A tryptophan lies among the strand residues of this site, and the binder sets a phenylalanine from its third loop against it. The target is a DUF2147 domain-containing protein from Azospirillum; the binder is a nanobody, numbered sequentially along its chain. Structures and rankings alike are computed, not measured, and only experiment could confirm any binding.

Target sequence: MLRSVVIAVGCLALVRLPGTASAADLQGVWLTADKDAVLRITRCANRFCGRIIWLENATDRSGSPRLDQKNPDPAKQAQRICGLVVITGLTPVGPDRWDGSVYNPQDGQTYSGSITVLSDESLRVRAYIGLPIFGRSETWTRVNGSSANEIEYKCRSHG
Starting nanobody: DVQLVESGGGLVQAGGSLGLSCAASGTISKFYVMGWYRQAPGKQREMVATSNSFGATNYADSAKGRFTISRDNAKNTVYLQMNSLKPEDTAVYYCNYLAMRGMFSGTEYWGQGTQVTVSS

Predicted complex (target, then binder):
Amino acid sequence: MLRSVVIAVGCLALVRLPGTASAADLQGVWLTADKDAVLRITRCANRFCGRIIWLENATDRSGSPRLDQKNPDPAKQAQRICGLVVITGLTPVGPDRWDGSVYNPQDGQTYSGSITVLSDESLRVRAYIGLPIFGRSETWTRVNGSSANEIEYKCRSHG
Amino acid sequence: DVQLVESGGGLVQAGGSLGLSCAASGTISKFYVMGWYRQAPGKQREMVATSNSFGATNYADSAKGRFTISRDNAKNTVYLQMNSLKPEDTAVYYCNYLAMRGMFSGTEYWGQGTQVTVSS
Repeated sequence: MLRSVVIAVGCLALVRLPGTASAADLQGVWLTADKDAVLRITRCANRFCGRIIWLENATDRSGSPRLDQKNPDPAKQAQRICGLVVITGLTPVGPDRWDGSVYNPQDGQTYSGSITVLSDESLRVRAYIGLPIFGRSETWTRVNGSSANEIEYKCRSHG
Repeated sequence: DVQLVESGGGLVQAGGSLGLSCAASGTISKFYVMGWYRQAPGKQREMVATSNSFGATNYADSAKGRFTISRDNAKNTVYLQMNSLKPEDTAVYYCNYLAMRGMFSGTEYWGQGTQVTVSS
């Protein structure tokens, strides 16, 4: 008579504690809160940068690529927005927080940026002028990377 | 929707000054940018000056030191004070309002434009 021994293995879910985020949790492919852009965050030199790899509206009404025409530098106004590095200088300033700069092609302004890792699937991204309380925040969600490279090629080749 | 009412413009001698005004009405978003663009005959429309809802400003190199953008938040109005005007400032000046929906998307609204002519 075989008796089945049921071993109750407690499933200890690894819960990310606040303040334990790493650079690997920051890096990856991220969808913006309004689903209007996808960014890739990677190491650039000894800091981190964010590049637009997809835009909901990558072309203007004529079907031409949207250009960085509000850039205060006229030499840059012909750059395509798709493929543009818009987050720069991300450096750690706390256990789960990175500070840097966010360039917004919509107004040609560079904002102070703060990125907090909330989980392995989400970031809080804040852009502000002066003190952090004077700004806007939104939550970005991680995107599966299996299709991200094709999306990025299309962004850089079409608009 | 946002409606823009521009005023100002006209003919002025080189070295003179002119003020432009643009009032926005309708559904005013929490995050936006207003500004002035210009288009001379045969040229592309170019940014002159912008001011966002936080009060940050941008100026084109051609405008720095001569033009000043300012805001009256109670009236949702932006002003462009243009000093030391030159013949190359001759253009149609357009008010622009950008309602920022997301960090990288939004809706633009344009004024009808006002002519500025600077005679030598």

The tryptophan is target W140. Binder F104, in CDR3, rests against it and against target A37, L39, V86 and P105. Nearby, binder S105 hydrogen-bonds to target D36, and binder E108 forms a salt bridge with target K70. From CDR2, binder F54 lies against target Y111, I129 and F134, while N58 hydrogen-bonds to target Q109. From CDR1, binder F31 covers target R136. This design is the first incumbent.

Trial 1 is the replacement R101→P in CDR3. The backbone of R101 hydrogen-bonds to target R136; its side chain has no listed contact. The predicted effect is neutral, and the incumbent stays. P101 keeps the same backbone bond, which probably explains why losing the charged side chain matters so little.

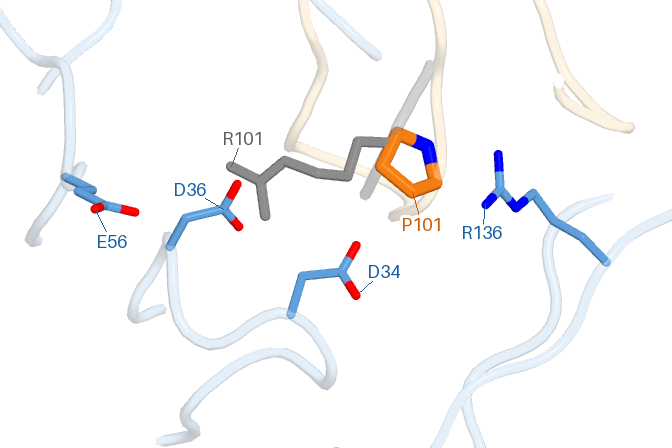
R101→P near target D34, D36, E56 and R136, with the old side chain in gray, the new one in orange and the target's residues in blue. Dashes in these pictures mark polar contacts in a single prediction; the text counts only contacts that most of the models share.

Trial 2 is M100→L, also in CDR3. M100 makes only light contact with target N104, Q106, D107 and R136. In silico the replacement performs level with the incumbent, which is retained. L100 rests on target Q106, and binder F54 gains contact with target R136. One hydrophobic side chain stands in for another of similar size, a likely reason for the small effect.

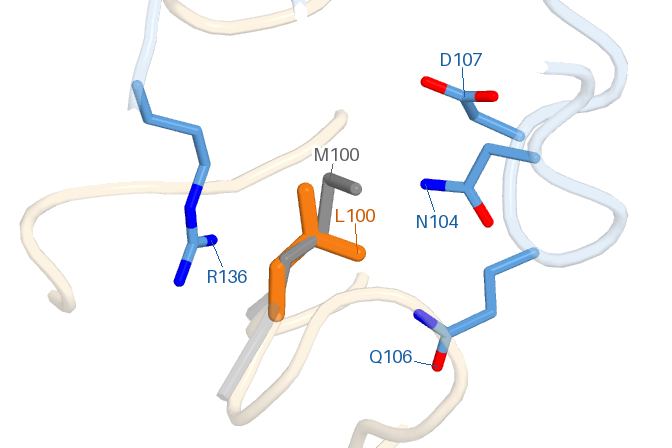
M100→L beside target N104, Q106, D107 and R136.

Trial 3 turns to CDR2 with N52→T. N52 lightly touches target D107, Q109 and Y111. The replacement ranks about equal to the incumbent, so nothing is carried forward. T52 still grazes Q109 and Y111 but not D107; with so little contact at the start, there is probably little to lose.

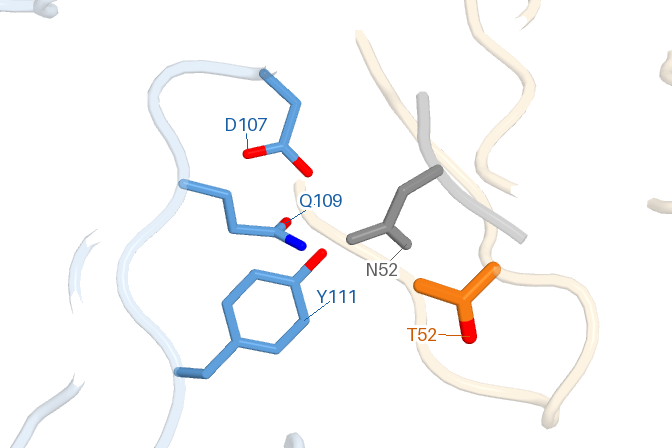
N52→T facing target D107, Q109 and Y111.

Trial 4 returns to CDR3 with M100→N, at the position where M100 lightly meets target N104, Q106, D107 and R136. It comes out far behind in the prediction, and the incumbent stays. The model no longer places the binder reliably, so no new contacts can be read. Leucine is tolerated here and asparagine is not, which suggests that the position needs a hydrophobic side chain.

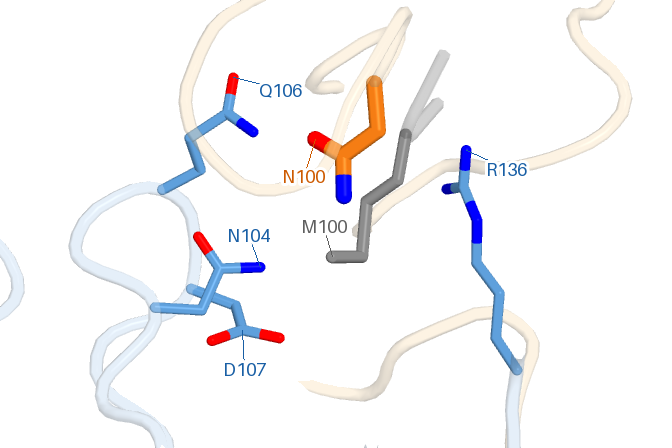
M100→N beside target N104, Q106, D107 and R136.

Trial 5 is N52→S, at the CDR2 position that lightly touches target D107, Q109 and Y111. The predicted effect is again neutral, and the incumbent is unchanged. S52 holds no lasting contact with the target. As with threonine, this fits a side chain that contributes little here.

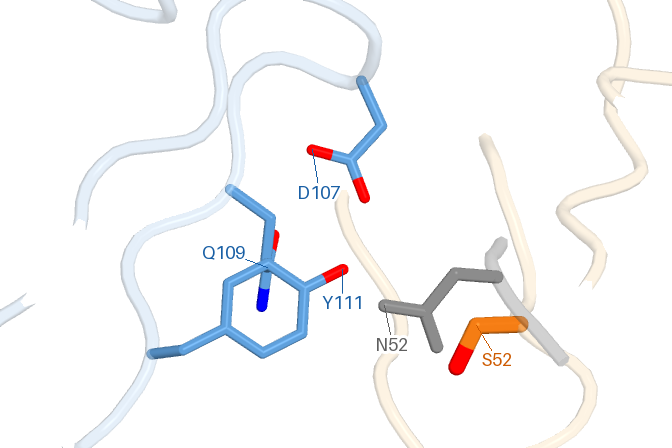
N52→S facing target D107, Q109 and Y111.

Trial 6 is N58→R in CDR2, where N58 hydrogen-bonds to target Q109. The replacement ranks higher and becomes the new incumbent. The side chain of R58 hydrogen-bonds to the backbone of target K70 and D107, giving up Q109. The longer arginine can probably reach backbone groups that asparagine does not.

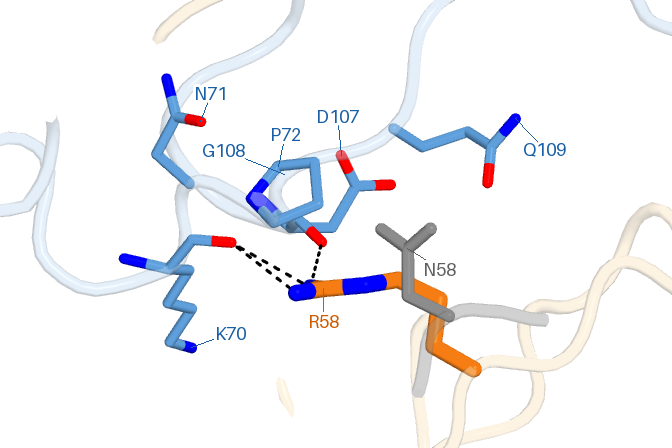
N58→R among target K70, N71, P72, D107, G108 and Q109.

Trial 7 is S105→Q in CDR3. S105 hydrogen-bonds to target D36 and lies against it, and its backbone bonds to target Q106. The replacement underperforms in silico, so R58 is carried on without it. Q105 still lies against D36, but both hydrogen bonds are gone. Binder F104 trades target A37 for V102, and M100 gains Y111. The larger side chain probably disturbs a close fit.

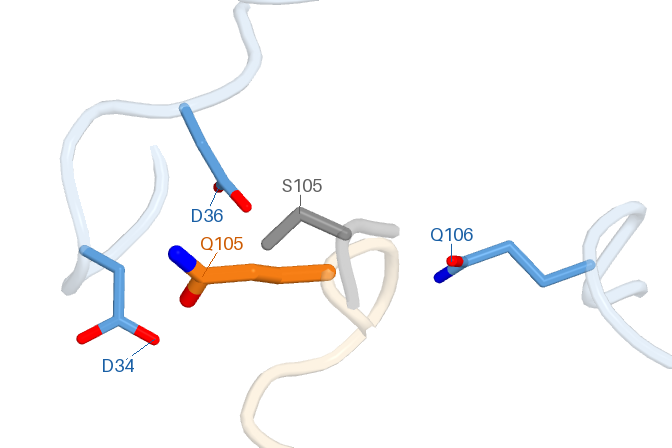
S105→Q near target D34, D36 and Q106.

Trial 8 is F31→S in CDR1, removing an aromatic ring that rests on target R136. It ranks about level, and the incumbent stays. S31 only brushes R136. Around it, contacts are exchanged: binder F104 loses target W140 while M103 gains it, and the backbones of G102 and F104 pick up hydrogen bonds to target Q106 and D36. These gains may offset the lost ring.

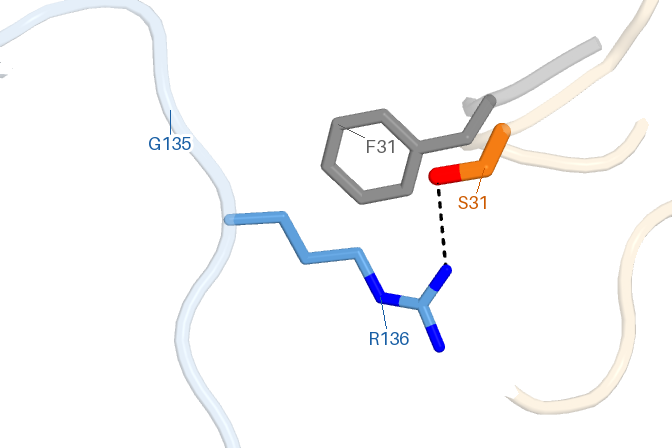
F31→S beside target G135 and R136.

Trial 9 is F54→M in CDR2, where F54 now lies against target Y111, I129 and G135. The replacement comes out ahead in the prediction and becomes the incumbent, alongside R58. M54 keeps Y111 and G135 and exchanges I129 for R136. Methionine is hydrophobic like phenylalanine but more flexible, which may let it settle better on this mixed surface.

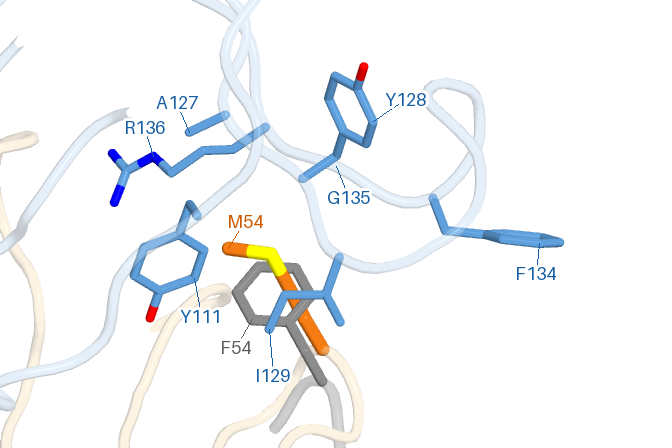
F54→M among target Y111, A127, Y128, I129, F134, G135 and R136.

Trial 10 is R58→N, restoring the original residue now that M54 is in place. R58 hydrogen-bonds to the backbone of target K70 and D107 and lies against G108. The predicted effect is negative, so R58 stays. N58 keeps only the bond to the K70 backbone. Binder N52 gains a hydrogen bond to target D107, but F104 loses L39 and V86. Arginine's longer reach again looks like the likely advantage.

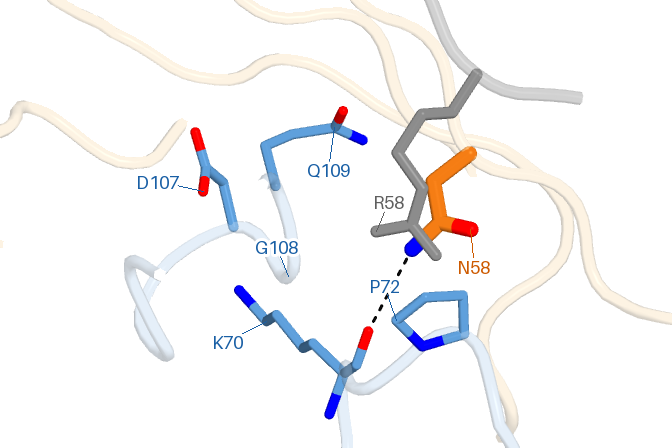
R58→N near target K70, P72, D107, G108 and Q109.

Trial 11 is G102→S in CDR3. G102, with no side chain, makes slight contact with target D34, D36, Q106 and R136. The replacement performs about the same in silico, and the incumbent stands. S102 lies against D34, hydrogen-bonds to D36 and adds a backbone bond to Q106. Elsewhere, binder A56 loses target I129 and R58 loses G108, which may cancel the gain.

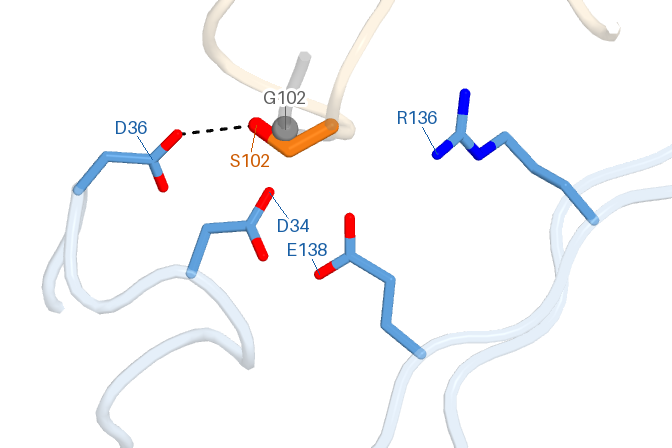
G102→S facing target D34, D36, R136 and E138.

Trial 12 is S105→L in CDR3, where S105 hydrogen-bonds to target D36 and its backbone bonds to Q106. The replacement ranks lower, and the incumbent keeps its serine. L105 lies against target D36 and N57 and retains the backbone bond, but its side chain cannot hydrogen-bond to D36. Loss of that bond, shared with glutamine at this position, is a plausible cause.

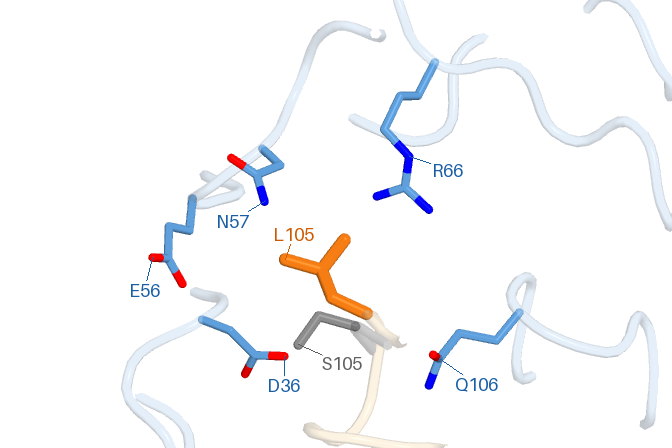
S105→L among target D36, E56, N57, R66 and Q106.

Trial 13 is F31→E in CDR1, placing an acid where F31 rests on target R136. It comes out behind in the prediction, so F31 remains. E31 does form a salt bridge with R136 and stays in contact with it, while binder M103 gains target W140. The listed contacts do not explain the lower rank.

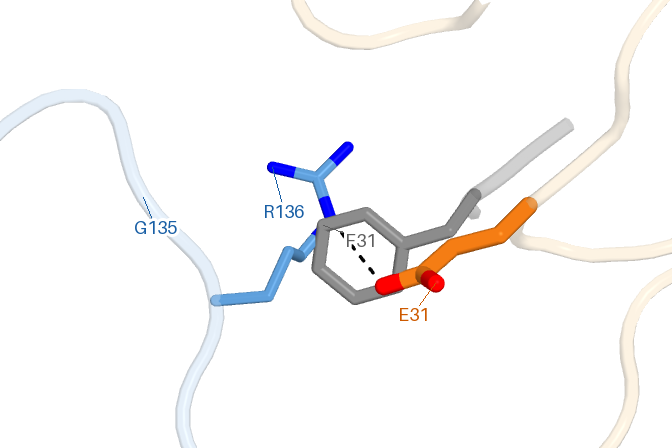
F31→E beside target G135 and R136.

Trial 14 is A56→I in CDR2, where A56 sits against target I129. The predicted effect is negative, and the incumbent is kept. I56 holds I129 and adds Q109, yet binder M54 loses target R136. The bulkier side chain may crowd its neighbor, costing more than its own extra contact brings.

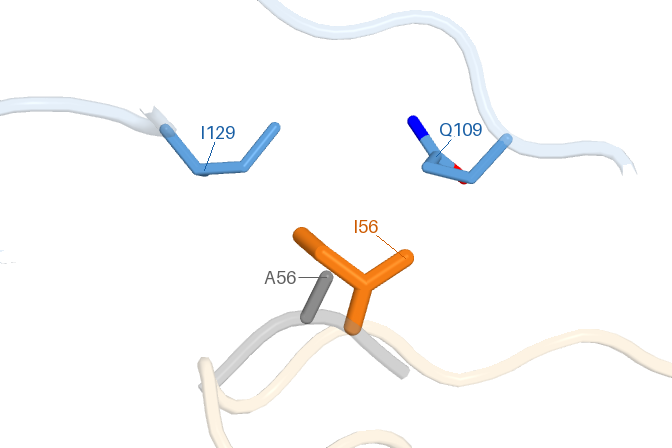
A56→I near target Q109 and I129.

Trial 15 is G102→K in CDR3, at the glycine that lightly meets target D34, D36, Q106 and R136. It outperforms the incumbent in silico and takes its place. K102 lies against D34 and D36, forms a salt bridge with target E56 and adds a backbone bond to Q106. Binder M54 also gains Y128 and I129. A positive charge among three acids is the likely benefit, since serine, polar but uncharged, brings no gain here.

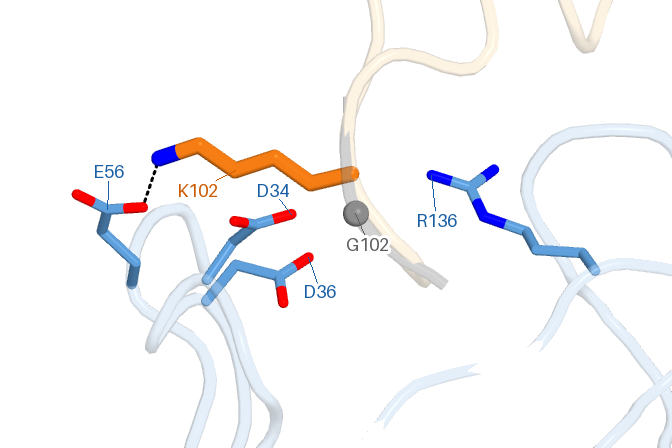
G102→K among target D34, D36, E56 and R136.

The last incumbent is the overall best. It carries N58→R, F54→M and G102→K, and ranks far higher than the start in the prediction.

Final nanobody: DVQLVESGGGLVQAGGSLGLSCAASGTISKFYVMGWYRQAPGKQREMVATSNSMGATRYADSAKGRFTISRDNAKNTVYLQMNSLKPEDTAVYYCNYLAMRKMFSGTEYWGQGTQVTVSS

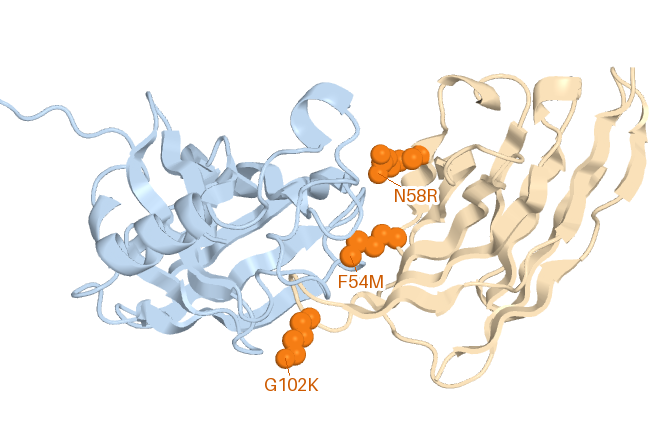
The whole final complex, with the target in pale blue, the binder in pale orange and the side chains that differ from the start as orange spheres.

What the predictions favor is a binder matched to several distinct patches. At position 102, facing target D34, D36 and E56, they favor lysine; serine's hydrogen bond alone is not enough. At 58, they favor a long side chain that hydrogen-bonds to the backbone of target K70 and D107, and arginine beats asparagine in both directions tested. At 54, flexible, hydrophobic methionine is preferred to phenylalanine against target Y111 and its neighbors.

Other positions call mainly for restraint. Position 105 favors small, polar serine beside target D36, over both glutamine and leucine. Position 56 favors small alanine over isoleucine. Position 100 accepts methionine or leucine, but asparagine is best avoided. Position 31 tolerates serine but not glutamate, even though glutamate pairs with target R136: a new salt bridge does not guarantee a better rank. Positions 52 and 101 tolerate the replacements tried, and 101 keeps its backbone bond even as proline.

Binder F104, in its hydrophobic pocket, and E108, paired with target K70, look like anchors from their contacts, but neither is replaced in any trial, so their importance remains an inference.